# Minibinder mutations against a Sphingomonas Crp/Fnr regulator

The target was a Crp/Fnr family transcriptional regulator from Sphingomonas, possibly a single domain of it.

Target sequence: MSADDYGLLQPQLESVVMEKDLVLEECDQATGHVWFPNTGLGSIMAFTPHGDKVEAGLLGRDGMSGTALSMGAERTPLKIVMQVGGEGLRIRAGAFRQAIEQSRTLHTLVLRYAQSLAIQTAYTALTNVTHPVEVRLARWLLMAHDRTDGDELALTHDYMAVMLAVRRPSLTTSLHVLEGNRLIRGTRGVVTVRDRAALEEFADGSYGRPEIEYGRLIGPFFA

Starting binder: MEEEFTEEEEEEMDKEFEEIKEKAFEEYKKKKKKGGVFPFHELIVVLLVIFFRHQYKIQLRRR

All structures and binding effects here were model predictions, and experiments might show something different.

## Design 1

With Phe17Leu, Val37Asp, Phe40Trp and Phe51Trp, predicted affinity was far lower than that of the starting binder, which remained the incumbent. No reliable complex emerged. Binder Phe40 had occupied a largely hydrophobic site including target Phe36, Met64, Leu109, Tyr113 and Ile218, while Val37 in the binder's central loop had lain against target Asp62. Tryptophan may have crowded the site, and aspartate may have repelled its acidic neighbour, but neither was tested alone.

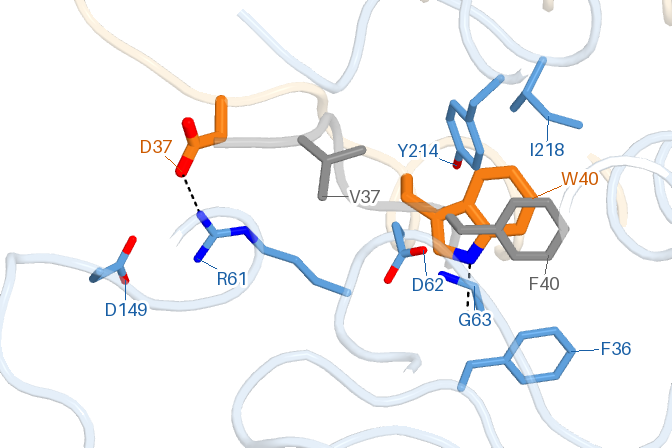
Phe40Trp and Val37Asp near target Phe36, Asp62 and Tyr214, with old side chains gray, new ones orange and target residues blue. Each close-up shows one of several predicted models, with close polar atoms joined by dashes; a bond that most other predictions lack is treated as absent in the text.

## Design 2

Gly36Lys with Phe40Met gave a worse predicted binder, and the incumbent stayed. In the loop, Lys36 traded glycine's backbone hydrogen bond with target Phe222 for bonds to the backbone of target His145, Thr148 and Gly150. In helix 2, Met40 held the same site but lost target Phe36 and Leu109. A flexible chain may have filled this space less well than an aromatic ring.

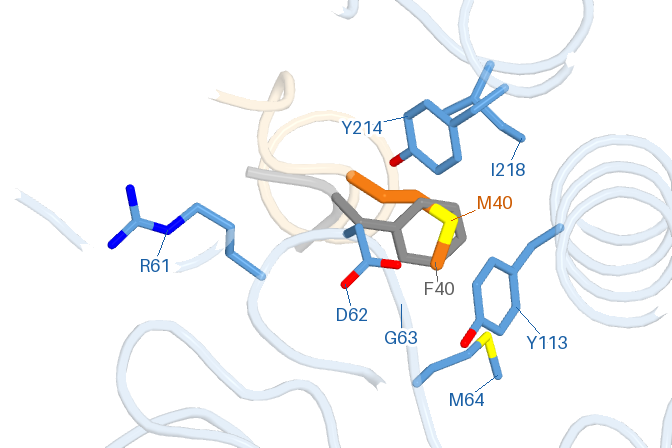
Phe40Met among target Arg61, Met64, Tyr113 and Ile218.

## Design 3

Against the target, the Phe25Leu, Tyr28Asn, Val37Pro and Phe40Met variant was predicted to perform worse than the incumbent, and was dropped. The smaller helix 1 residues Leu25 and Asn28 only grazed target Pro220, where both aromatic rings had rested. Binder Pro37 retained target Asp62, Tyr214 and Phe221, but Met40 again missed target Phe36. Lost aromatic packing was a plausible cause.

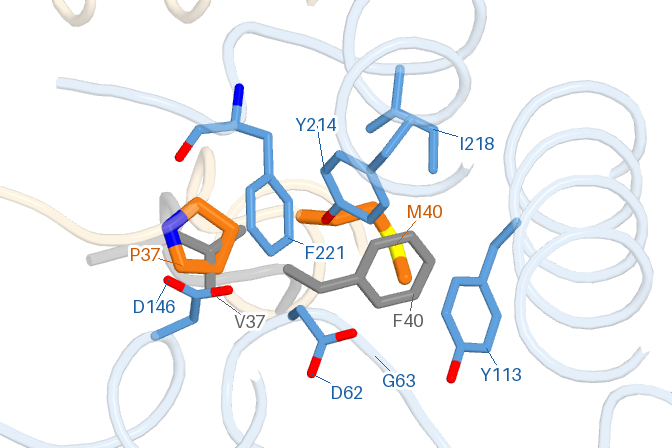
Phe40Met and Val37Pro beside target Asp62, Tyr113, Tyr214 and Phe221.

## Design 4

Tyr28Phe, Lys34Asp, His41Phe and Ile44Arg made predicted binding far weaker and were discarded. The binder could not be placed with confidence. Its Ile44 had leaned on target Phe36, and its His41 on target Asn38 and Leu89. Burying a charged arginine against a hydrophobic surface could have been costly, though the other mutations may have contributed.

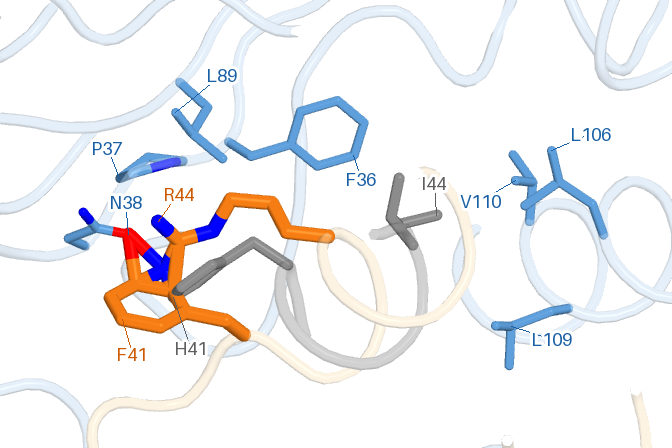
Ile44Arg and His41Phe near target Phe36, Asn38 and Leu89.

## Design 5

For Val49Ile, the computed consequence was much worse binding, so valine stayed. From helix 2, valine had nestled against target Met1, Asp5 and Leu9; isoleucine met target Gln10 and Leu13 instead. The distant salt bridge from binder Glu7 to target Arg104 also disappeared. The extra carbon on a β-branched side chain seemed to alter how the binder was seated.

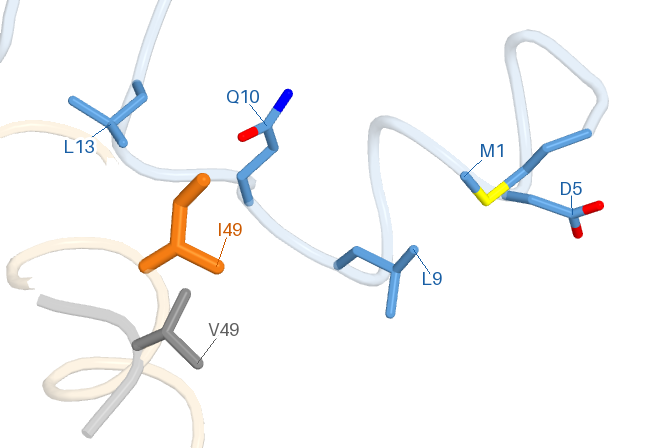
Val49Ile with target Met1, Asp5, Leu9, Gln10 and Leu13.

## Design 6

The Phe25Leu variant's modelled affinity was far lower than the incumbent's, and it was set aside. Binder Phe25 had covered target Gly219 and Pro220, whereas leucine reached only the proline. Binder His41 gained hydrogen bonds to the target backbone, but binder Phe40 lost target Phe36, and the salt bridge from Glu7 to target Arg104 broke. A flat ring suits an exposed glycine-proline stretch, and this one probably steadied the wider interface.

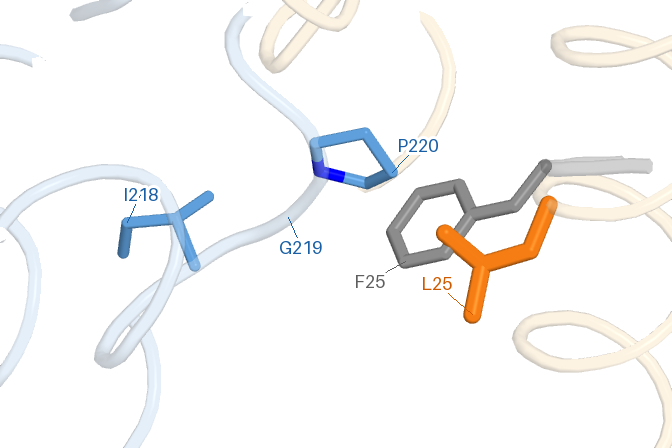
Phe25Leu beside target Ile218, Gly219 and Pro220.

## Design 7

Glu3Asn: essentially no change in predicted binding, and no change of incumbent. Both residues, near the binder's N-terminus, merely brushed target Gln102. Binder Gly36 lost its backbone bond with target Phe222, and binder Phe38 its packing against target Pro220, apparently at little cost.

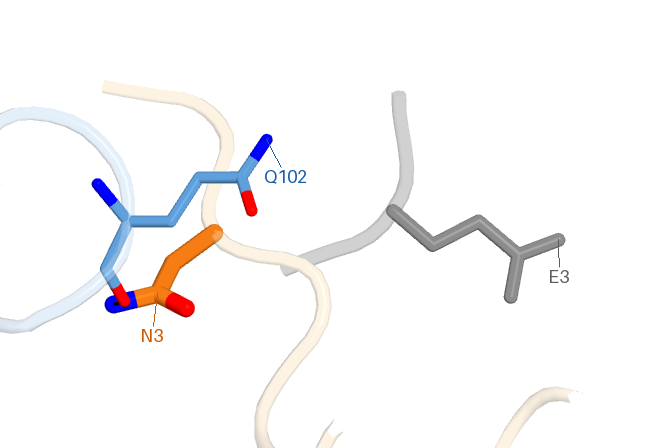
Glu3Asn near target Gln102, with the old binder laid onto the new pose.

## Design 8

The variant carrying Phe5Gln, Asp14Gln, Phe17Ile and Tyr28Trp performed far worse than the incumbent in the prediction and was dropped. Binder Phe5 had touched target Gln102, Asp14 had paired with target Arg104 and Thr105, and Phe17 had rested on that threonine. None of their replacements held a lasting contact. The binder shifted, with its Trp28 against target Gly215, Gly219 and Phe222, suggesting that helix 1 had lost its anchorage.

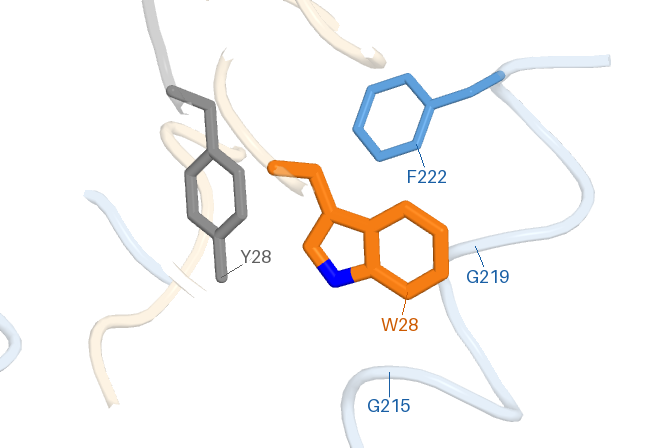
Tyr28Trp with target Gly215, Gly219 and Phe222, the old binder overlaid on the new pose.

## Design 9

Phe51Leu made predicted binding stronger, and this design became the incumbent. Leucine, late in helix 2, kept the ring's contacts with target Ala99 and Gln102 and added target Ser103. Its smaller, branched side chain probably fitted the end of that target helix more closely, and leucine also favors helical structure.

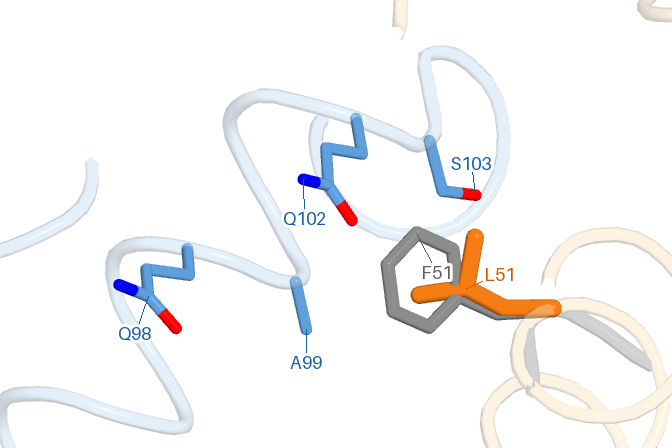
Phe51Leu against target Ala99, Gln102 and Ser103.

## Design 10

When Lys32Asp and Pro39Gln were introduced, computed binding worsened sharply, and neither was kept. No dependable bound arrangement was found. In the binder loop, Lys32 had lacked a stable partner and Pro39 had only skimmed target Arg61, so contacts did not explain the result. Proline's rigidity may have mattered, or the charge reversal may have been unfavorable.

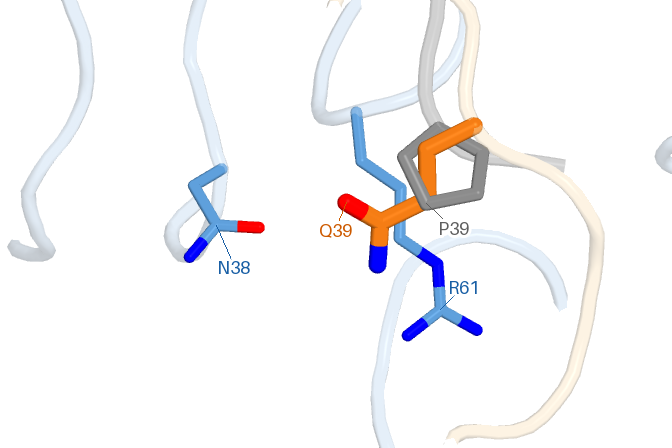
Pro39Gln near target Asn38 and Arg61.

## Design 11

With Glu3Arg, Glu10Asp, Gly35Ser and Leu43Ile, expected affinity was lower, leaving the incumbent in place. Binder Arg3 bonded to the backbone of target Gln102, Asp10 formed a salt bridge with target Arg104, Ser35 reached target Ala223, and Ile43 retained target Leu109. Binder Gln55, however, lost its hydrogen bond to target Gln102. The contacts gave no clear explanation; aspartate and isoleucine may have suited their helices less well.

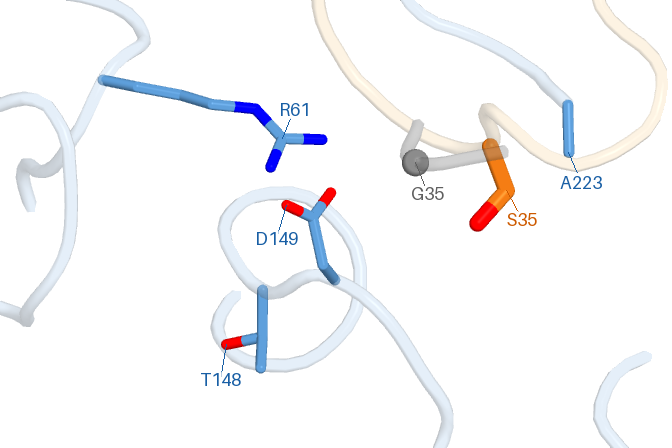
Gly35Ser with target Arg61, Thr148 and Ala223.

## Design 12

Phe5Leu with Phe52Tyr: about the same predicted binding, so the incumbent stood. Binder Leu5 largely withdrew from target Gln102, while Tyr52 in helix 2 kept target Leu8 and Leu9 and added target Gln12. Either both effects were small or they cancelled.

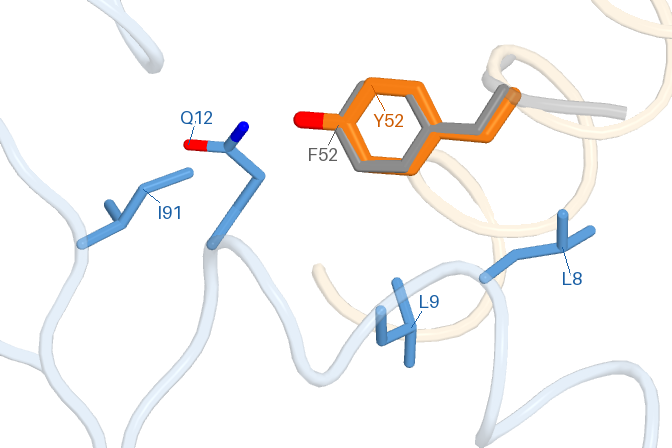
Phe52Tyr beside target Leu8, Leu9 and Gln12.

## Design 13

Against the target, the Lys34Met and Phe38Leu variant was modelled to perform far worse than the incumbent and was discarded. Binder position 34 had no persistent contact before or after. Binder Leu38 lost the backbone hydrogen bond that phenylalanine had made with target Pro220, and binder Lys29 also left that proline. Since leucine offers the same backbone groups, the ring may have served to shape the loop.

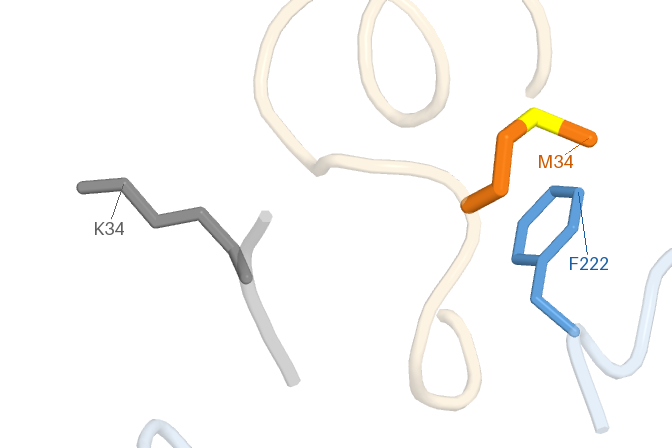
Lys34Met near target Phe222, with the old binder superposed on the new pose.

## Design 14

Gly35Trp and Pro39Tyr made predicted binding little different and were not adopted. Both loop positions had hardly engaged the target. Binder Trp35 now hydrogen-bonded to target His145 and lay against target Asp151 and Arg196, while Tyr39 bonded to target Arg61 and Asp149. These gains may have been offset by stripping water from polar groups or losing the backbone preferences of glycine and proline.

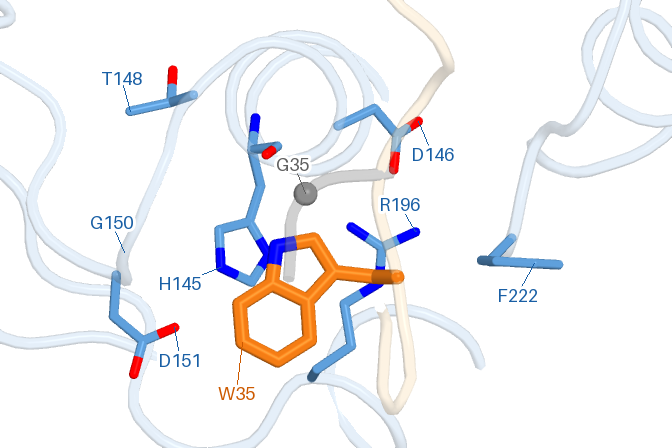
Gly35Trp with target His145, Asp151 and Arg196, the old binder laid onto the new pose.

## Design 15

For Phe17Leu, Val37Ile, Val49Phe and Gln55Glu, the predicted consequence was much worse binding, and the incumbent remained. There was no trustworthy complex to inspect. Binder Phe17 had contacted target Thr105, Val37 target Tyr214 and Phe221, Val49 the target's N-terminal residues, and Gln55 target Gln102. Every replacement of binder Phe17 so far had accompanied a large loss, though always alongside other mutations.

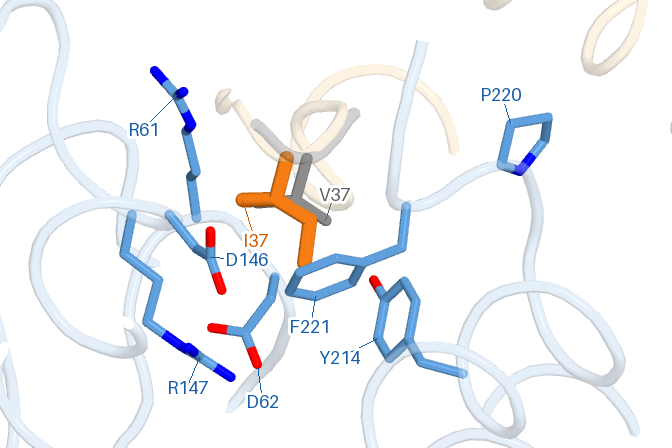
Val37Ile near target Asp62, Tyr214 and Phe221.

## Design 16

With Ala24Leu, Val37Pro, Ile44Val and Val49His, predicted affinity was higher than the incumbent's, and all were carried forward. Binder Leu24, like alanine, stayed off the target. Binder Pro37 sat against target Asp62, Asp146, Tyr214 and Phe221, and its loop gained hydrogen bonds to the backbone of target His145, Thr148 and Phe221. Binder Val44 kept target Phe36 and added target Leu106, His49 turned to target Tyr6, and Arg53 lost its salt bridge with target Asp5.

Proline may have preorganized the loop, but it had also appeared in the weaker design 3 and could not be credited alone.

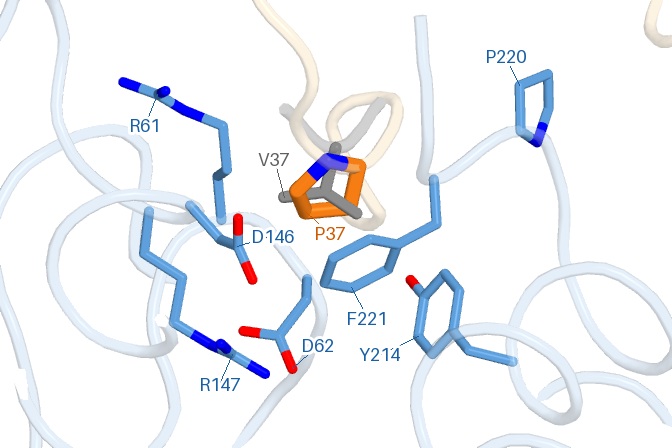
Val37Pro among target Asp62, Asp146, Tyr214 and Phe221.

## Design 17

Glu10Gln with Phe52Val: a better predicted binder, and the new incumbent. In helix 1, Gln10 stayed against target Arg104 and hydrogen-bonded to the backbone of target Gln102 and Arg104. Binder Val52 touched target Leu8 in place of Leu9. Unlike glutamate, glutamine can donate hydrogen bonds to carbonyls exposed at a helix end, which may have helped, although the mutations were not separated.

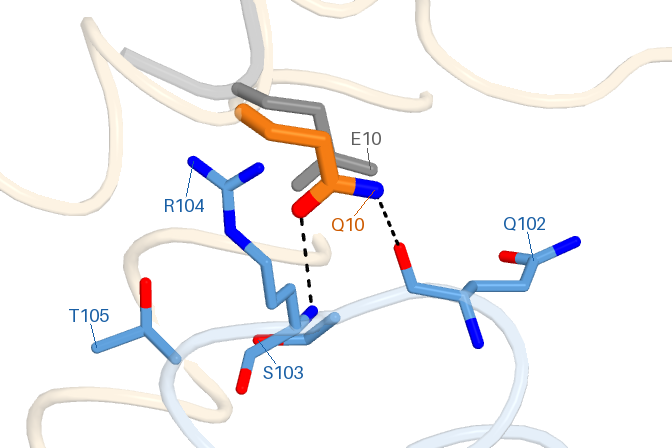
Glu10Gln beside target Gln102, Ser103 and Arg104.

## Final design and target preferences

Design 17 was the best overall and was predicted to bind far better than the start. It carried Glu10Gln, Ala24Leu, Val37Pro, Ile44Val, Val49His, Phe51Leu and Phe52Val.

Final binder: MEEEFTEEEQEEMDKEFEEIKEKLFEEYKKKKKKGGPFPFHELVVVLLHILVRHQYKIQLRRR

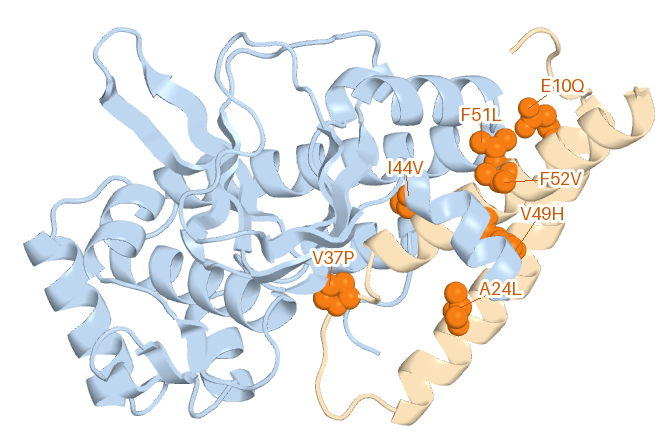
The final complex, with the target pale blue, the binder pale orange and side chains that differ from the start as orange spheres.

The predictions favored a hydrophobic face on binder helix 2, with Phe40 in the site around target Phe36, Met64 and Tyr113, and aliphatic residues at 43, 44 and 47 over target Leu106 and Leu109. Leucine at binder position 51 was the only improvement isolated by a single mutation. On helix 1, they favored Phe25 against target Gly219 and Pro220, with acidic Glu7 and Asp14, the Gln10 amide and aromatic Phe17 around target Arg104 and Thr105. The preferred binder loop carried Pro37 and Phe38 and bonded to the target's backbone.

The clearest mutations to avoid were Phe25Leu and Val49Ile, each strongly unfavorable alone, although histidine at 49 was accommodated. Combined mutations also argued, less directly, against methionine or tryptophan at binder position 40, charge at 37 or 44, and replacing Phe17 or Phe38. Extra contacts at the rim of the interface did not reliably improve predicted binding.